Nanobody substitutions against an Akkermansia acyl-CoA thioester hydrolase

A tryptophan, with its broad indole ring, marked one side of the binding site on this YbgC/YbaW family acyl-CoA thioester hydrolase from Akkermansia. Nothing was tested at the bench: all structures and effects on binding came from computation.

Target: MNENYPCMPFVRTRQVAFHDTDASGVAHFTRLLCLVEEVEHEYLRSRGLEVLSPDCGWPRVHVEVDYSSSAGLGDWLSIELSLGHVGTSSLEWKFAVFHSERPVMQGRYVVVRVGRGGKPQAISEAEKECLISGFSKEGNACK

Starting nanobody: QVQLVESGGGLVQPGRSLRLSCAASGYTISYVLSAWYRQAPGKQRELVASIFPDDSTKYADSVKGRFTISRDNGKNTVYLQMNSLKPEDTAVYYCNVGGRAYWGQGTQVTVSS

Modelled complex:
């Protein structure tokens, strides 16, 4: 049960809502990805970083997901988020989603930093430190 | 960083009660599920009770009606009230927060005449 994490994950618990499901009561796979995105946005805000503004955006450019089992209406999902590679203007997010101990899905996605006009923009060293430190055992507040 | 410290275990007679506590530091438990697991000697660890962010709960059949999980978000602490204890409840009890992510070191509960 105890997993060996190279960094401490950021974890949230979310419930599958009616609007996440199709007619069978099963969560649509894209809605599960939206739950992961909500957790990413919570992390960014918790570090004092912007999710979206005229000068900041994080469009997705790559997504890989493996689905292991379904989730139904009312299920409580544990969403584990961690940071992978941090590039000059990109971030790799890794995620795993569980219902109790049963794997539902896992994967990674890459976002790129854009500035005004949607142009690529470097992530500052201060921002990189804020992003990375939230996953370290010695983590510091970045506000 | 994140620490979960269980307390409240001990040796008690059958039919008595114990209250376990799990104090969390370095992580806010109100955002995630919390659970109690137990492991008896030679057995696999089993889920006993869960509490979710909306305060809904779930229990193993073997403890329903006898055990109550609760949470105090202000103290960042999860509790397990164990009533009508039986010898088969003897185990090390572990606090879990965030699903697989964080585990306490465990507290021994022994129910013996």
């Amino acid at each position: 049960m105890n997993e060996n994490y190279p960094c401490m994950p950021f974890v949230r618990t979310r419930q599958v809502a009616f609007h996440d499901t199709d007619a069978s009561g099963v969560a649509h796979f894209t809605r599960l990805l939206c739950l992961v995105e909500e957790v990413e946005h919570e992390y960014l805000r918790s570090r004092g970083l912007e999710v979206l503004s005229p000068d900041c955006g994080w469009p997705r450019v790559h997504v890989e997901v493996d689905y292991s089992s379904s989730a139904g209406l009312g299920d409580w999902l544990s969403i584990e988020l961690s940071l992978g590679h941090v590039g000059t203007s990109s971030l790799e997010w890794k995620f795993a989603v569980f219902h109790s101990e049963r794997p539902v899905m896992q994967g990674r996605y890459v976002v790129v930093r854009v500035g005004r006009g949607g142009k690529p923009q470097a992530i500052s060293e201060a921002e990189k430190e804020c992003l990375i430190s939230g996953f370290s055992k010695e983590g510091n507040a970045c506000k | 960083q994140v620490q979960l410290v269980e307390s409240g275990g001990g040796l008690v007679q059958p039919g008595r009660s114990l209250r376990l506590s799990c104090a969390a530091s370095g992580y806010t438990i109100s955002y995630v599920l919390s659970a109690w697991y137990r492991q008896a000697p030679g057995k696999q660890r089993e889920l006993v009770a869960s509490i979710f962010p909306d305060d809904s709960t779930k229990y193993a059949d073997s403890v329903k009606g006898r055990f109550t999980i609760s949470r105090d978000n202000g103290k960042n602490t999860v509790y397990l009230q164990m009533n009508s204890l039986k010898p088969e409840d003897t185990a090390v009890y572990y606090c879990n927060v965030g699903g697989r992510a964080y585990w306490g070191q465990g507290t021994q509960v022994t129910v013996s005449s």

Residues were numbered sequentially along each chain, not by an antibody scheme. At the start, the nanobody's CDR2 rested against that tryptophan, target W76. CDR1 lay along the target strand carrying V11, R12 and T13, while CDR3 reached the target's E80 and F98 and its loop residues M8 and P9. Every substitution below was in the nanobody, and each design was built from and compared with the best design so far.

Design 1. Y27W/V32A changed CDR1, where Y27 touched target V11 and hydrogen-bonded to its backbone, and V32 lay against target V11 and R12. Predicted affinity was far lower, and the complex could not be modelled reliably. Losing the tyrosine hydroxyl or trimming the valine could each have loosened the hold on this strand.

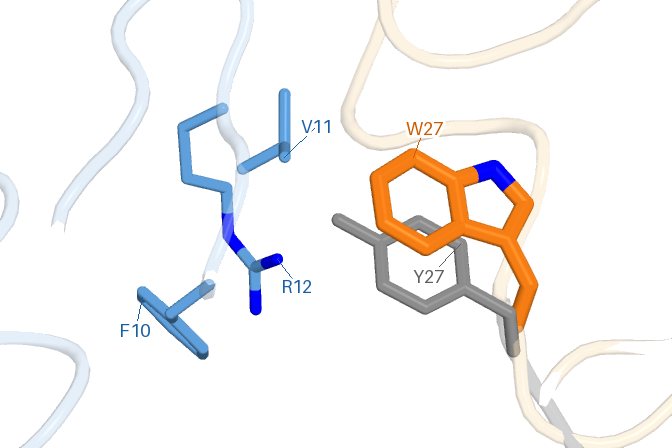
Y27W, laid onto the earlier pose near target F10, V11 and R12, with the old side chain gray, the new one orange and target residues blue. Each close-up shows one of several predicted models, with close polar atoms joined by dashes; the text goes by what most predictions agree on, which may be fewer bonds.

Design 2. L33E replaced a CDR1 leucine that touched target T13 and hydrogen-bonded to it through the backbone. The result was a predicted gain, and E33 was carried forward. The backbone bond remained, but the packing against T13 disappeared, as did a hydrogen bond from framework Y37 to target E101. These contacts did not explain the gain, though the spot may suit a polar side chain.

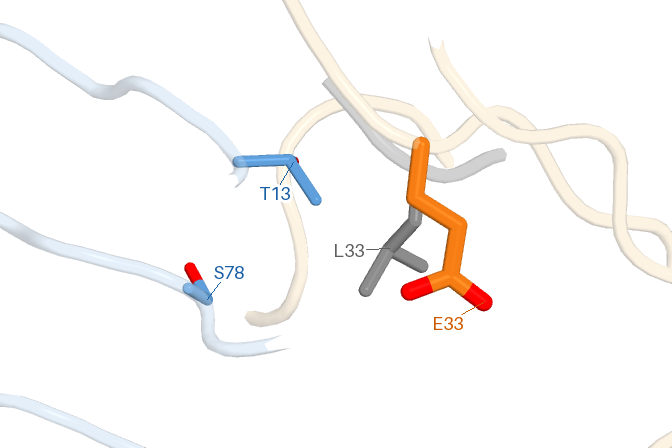
L33E beside target T13 and S78.

Design 3. V32D/G98L altered the CDR1 valine against target V11 and R12, and a CDR3 glycine that grazed target V11 and S78. A large predicted loss followed, with no dependable binding pose. Despite the nearby arginine, aspartate may have been costly to bury against V11, or leucine may have lacked room.

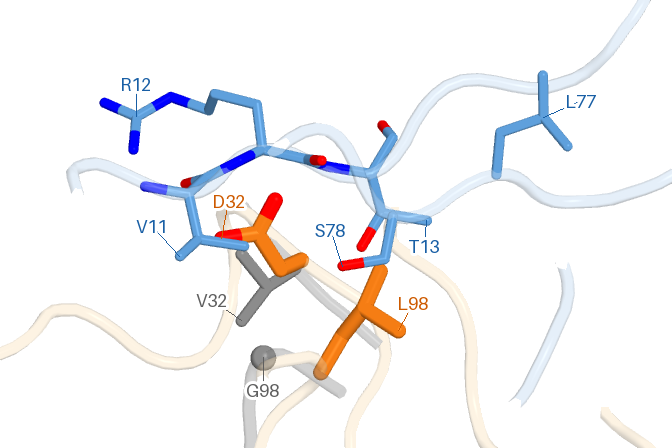
V32D/G98L, laid onto the earlier pose near target V11, R12, T13, L77 and S78.

Design 4. F52Y/A101Y changed a CDR2 ring resting on target W76 and a CDR3 alanine that only brushed target M8 and V11. Predicted affinity was higher, and both substitutions were kept. Y52 stayed against W76, while Y101 reached target M8, P9 and E80 and hydrogen-bonded to E80. Nanobody Y27 lost its bond to the V11 backbone. Filling the space beside the alanine plausibly helped, although neither substitution was tried alone.

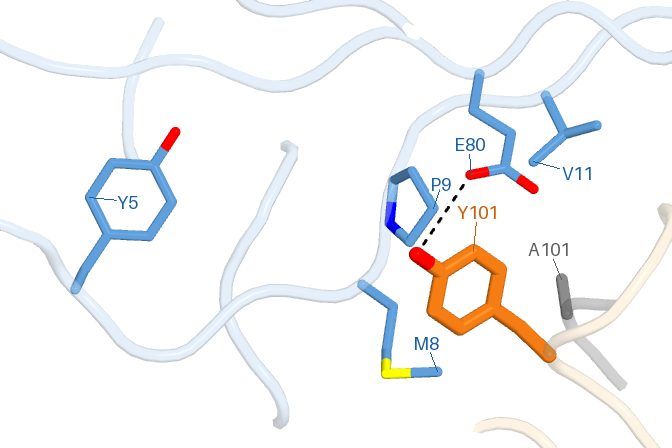
A101Y among target Y5, M8, P9, V11 and E80.

Design 5. E33V replaced the CDR1 glutamate whose backbone bonded to target T13. Predicted affinity fell steeply. V33 made the same bond, so the contacts again offered no explanation. Leucine and glutamate both lack valine's branch next to the backbone, which suggested that shape might matter here as well as polarity.

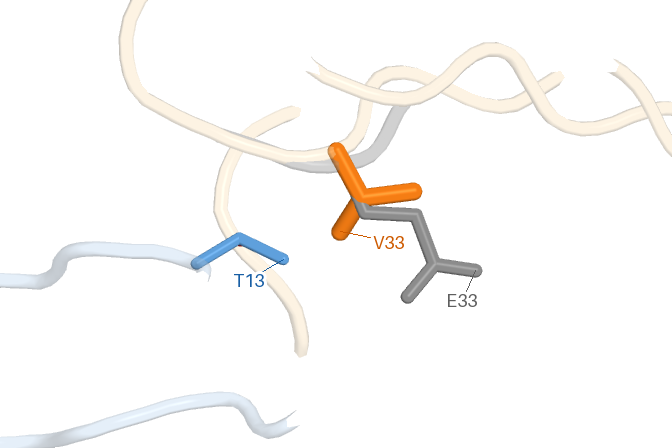
E33V next to target T13.

Design 6. V32S/D54N changed the CDR1 valine against target V11 and R12, and a CDR2 aspartate touching target W76. This gave a predicted loss. The nanobody shifted, and its Y27 regained the bond to the V11 backbone. N54 still met W76, but S32 left V11 and R12 and only skimmed T13. The missing nonpolar contact was a likely cause, though removing the charge at 54 could have contributed.

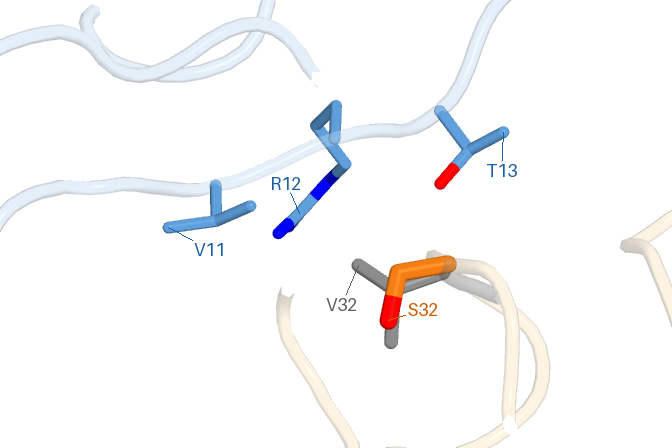
V32S near target V11, R12 and T13.

Design 7. Y101R replaced the CDR3 tyrosine that lay against target M8, P9 and E80 and hydrogen-bonded to E80. Predicted affinity was lower. R101 formed a salt bridge with E80 and still touched P9, but no longer reached M8. The ring's coverage of the nonpolar loop was apparently worth more than another charge pair with E80, which nanobody R100 had engaged from the start.

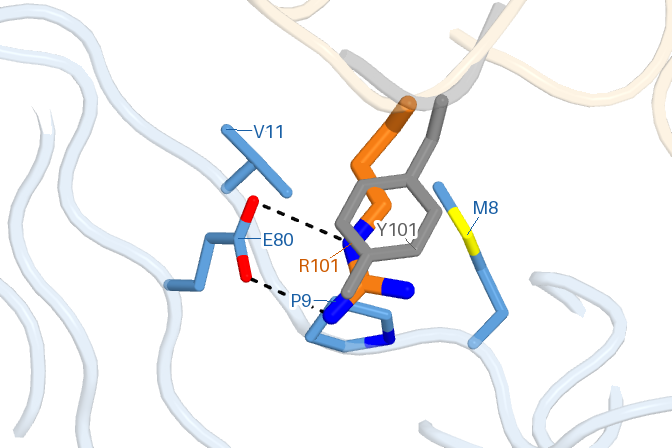
Y101R with target M8, P9, V11 and E80.

Design 8. V32Q changed only the CDR1 valine in contact with target V11 and R12. The predicted loss was large, and the nanobody could not be placed with confidence. With no other substitution involved, this showed that position 32 was sensitive in itself. A long, polar side chain probably fitted poorly where a compact, nonpolar one had met the strand.

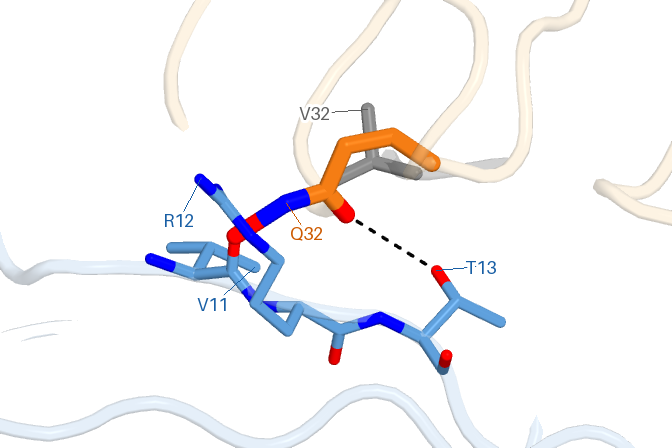
V32Q, laid onto the earlier pose near target V11, R12 and T13.

Design 9. T28D/Y102L changed a CDR1 threonine with no lasting target contact and a CDR3 tyrosine against target M8. The pair brought a predicted gain and joined the best design so far. L102 kept the contact with M8, and nanobody Y27 now touched M8 too, while D28 stayed clear of the target. Leucine may have let these side chains gather around the methionine, but an indirect effect of D28 could not be excluded.

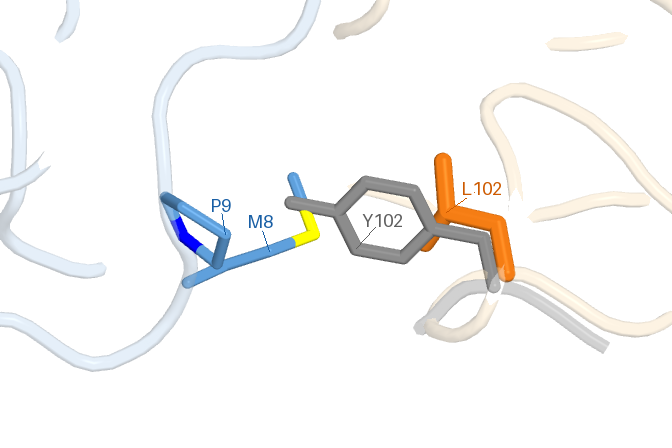
Y102L beside target M8 and P9.

Design 10. Y31F/V32L altered neighbours in CDR1. Y31 lay against target R12 and shared a backbone-to-backbone hydrogen bond with T13, and V32 touched target V11 and R12. Predicted affinity dropped. All these contacts survived, leaving the cause unclear. The missing hydroxyl or leucine's extra bulk may have worsened the fit.

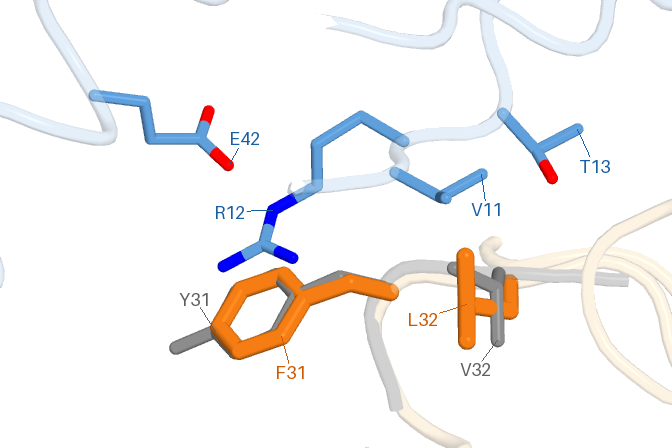
Y31F/V32L near target V11, R12, T13 and E42.

Design 11. Y31F/Y52N changed the CDR1 tyrosine at target R12 and T13, and the CDR2 tyrosine on target W76. Predicted affinity was lower than in the best design so far. F31 preserved the old contacts and N52 still touched W76, though a small amide would be expected to cover less of the indole. Y31F was shared with design 10, making the hydroxyl a suspect, but it was never tested alone.

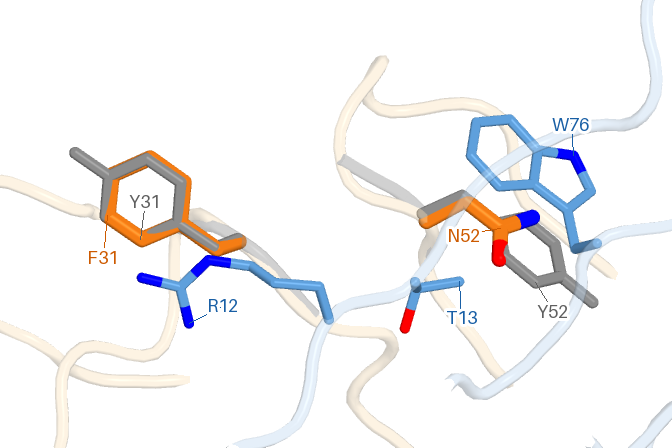
Y31F/Y52N with target R12, T13 and W76.

Design 12. Y27M/S56P replaced the CDR1 tyrosine against target M8 and a CDR2 serine at the fringe of target W76. A large predicted loss resulted, and the binding pose became uncertain. Flexible methionine may have been a poor stand-in for the ring, or proline may have distorted the CDR2 backbone.

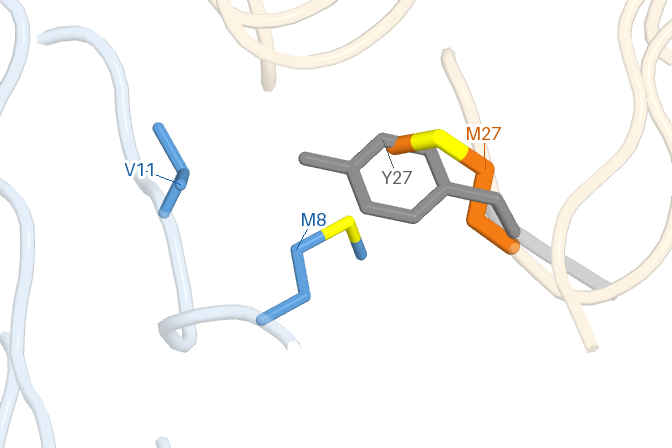
Y27M, laid onto the earlier pose near target M8 and V11.

Design 13. Y101N/L102S changed the CDR3 tyrosine covering target M8, P9 and E80, and the leucine against M8. Predicted affinity was much lower. Neither new residue held a stable contact with the target. Nanobody Y27 gained contact with target V11, and the backbone of nanobody G98 bonded to target S78, but these did not compensate. Small polar side chains probably left the nonpolar loop uncovered.

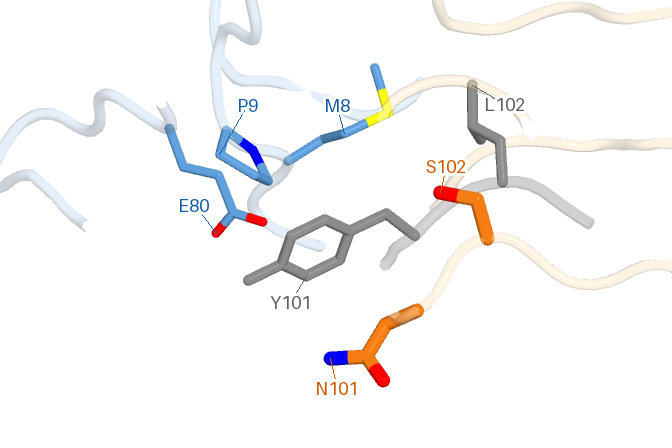
Y101N/L102S near target M8, P9 and E80.

Design 14. V32I/L102W enlarged the CDR1 residue against target V11 and R12 and the CDR3 residue against target M8. The predicted loss was severe, and no trustworthy pose emerged. Even one extra carbon may have crowded position 32. Alternatively, tryptophan may have been too bulky at 102, where tyrosine and leucine had both fitted.

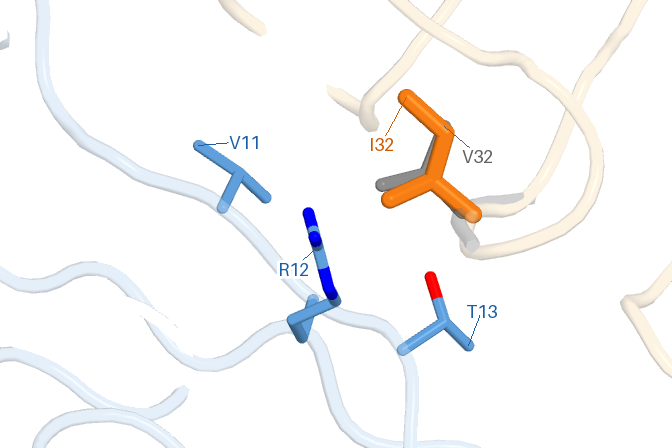
V32I near target V11, R12 and T13.

Design 15. G98Y placed a ring on the CDR3 glycine that lightly touched target V11 and S78. Predicted affinity fell sharply. Y98 lay against target M8 and V11 and hydrogen-bonded to the backbone of P9 and V11, while nanobody Y27 lost its contact with M8. The new contacts thus came with no net benefit. A large side chain, here and perhaps in design 3, may have disturbed neighbouring packing or a loop shape that relied on glycine.

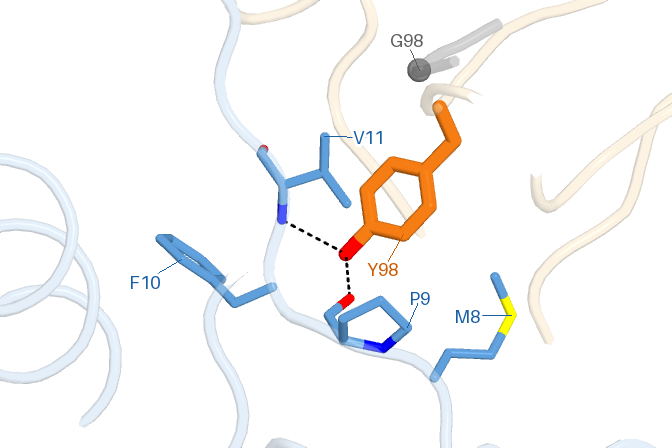
G98Y among target M8, P9, F10 and V11.

Design 16. Y31Q/P53F changed the CDR1 tyrosine at target R12 and T13, and a CDR2 proline touching both target T13 and W76. This produced a large predicted loss and left the nanobody's placement unresolved. Glutamine removed the ring beside R12, and phenylalanine added bulk while releasing proline's restraint on the loop. Either could have been responsible.

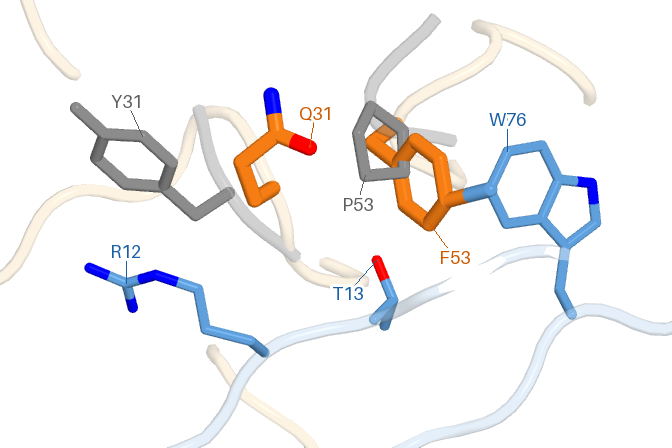
Y31Q/P53F, laid onto the earlier pose near target R12, T13 and W76.

Design 17. Y52V/S56Y altered CDR2, where Y52 rested on target W76 and S56 just reached it. Predicted affinity was far lower. V52 still touched W76, but Y56 made only glancing contact, and nanobody P53 lost its contact with the indole. A ring at 56 apparently could not replace one at 52, which may also have helped position the proline.

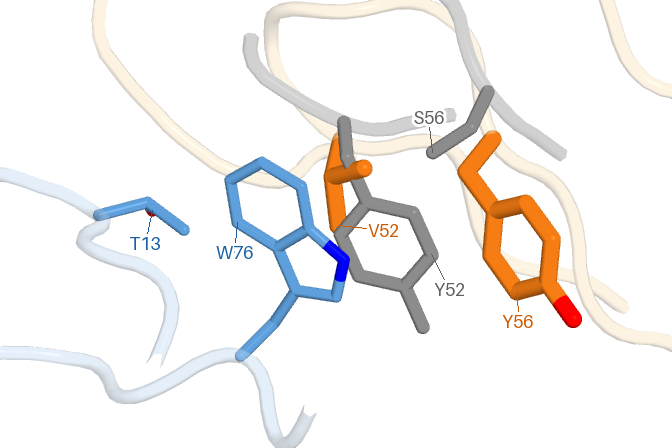
Y52V/S56Y near target T13 and W76.

Design 18. G26Q/Y52W replaced a CDR1 glycine with no persistent target contact and the CDR2 tyrosine on target W76. A large predicted loss followed, without a reliable model of the complex. The larger ring may not have fitted against W76, or CDR1 may have needed glycine's backbone freedom.

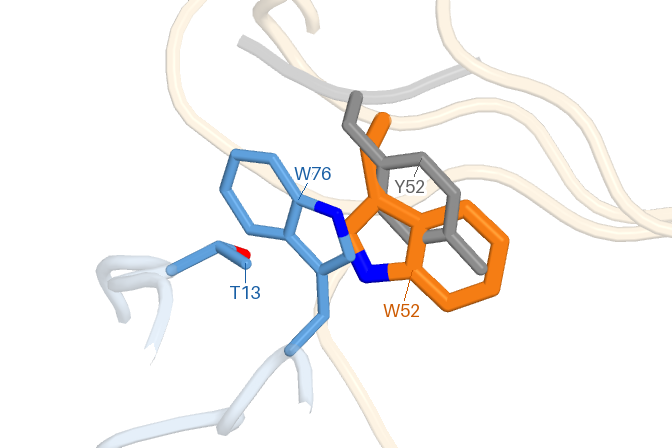
Y52W, laid onto the earlier pose near target T13 and W76.

Design 9 was the best overall, carrying T28D/L33E/F52Y/A101Y/Y102L. Its predicted affinity was far higher than that of the starting nanobody, and its interface was modelled with confidence.

Final nanobody: QVQLVESGGGLVQPGRSLRLSCAASGYDISYVESAWYRQAPGKQRELVASIYPDDSTKYADSVKGRFTISRDNGKNTVYLQMNSLKPEDTAVYYCNVGGRYLWGQGTQVTVSS

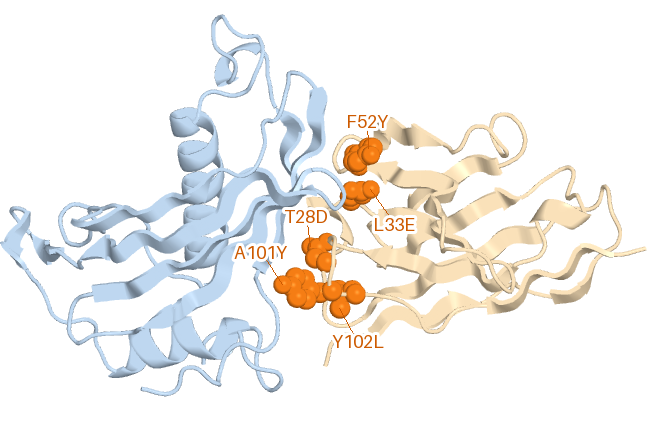
The whole final complex, with the target pale blue, the nanobody pale orange and the side chains that differ from the start as orange spheres.

Along the target's V11 to T13 strand, the predictions favored compact, nonpolar V32, flanked by Y31 and E33 with their backbone bonds to T13. Every design that replaced V32 fared worse, although only glutamine was tried alone. At nanobody position 33, glutamate was preferred to leucine and strongly to valine.

At target W76, the predictions favored a single aromatic ring at nanobody position 52, supported by P53 and D54, though all the evidence came from paired substitutions. Around target M8 and P9, they favored broad, largely nonpolar coverage by Y27, Y101 and L102. Nanobody R100, never varied, paired with target E80 and lay against target F98.

The changes to avoid, by these predictions, were long or polar side chains at nanobody position 32, bulk at G98, small polar residues at 101 and 102 together, and trading the ring at 101 for a salt bridge.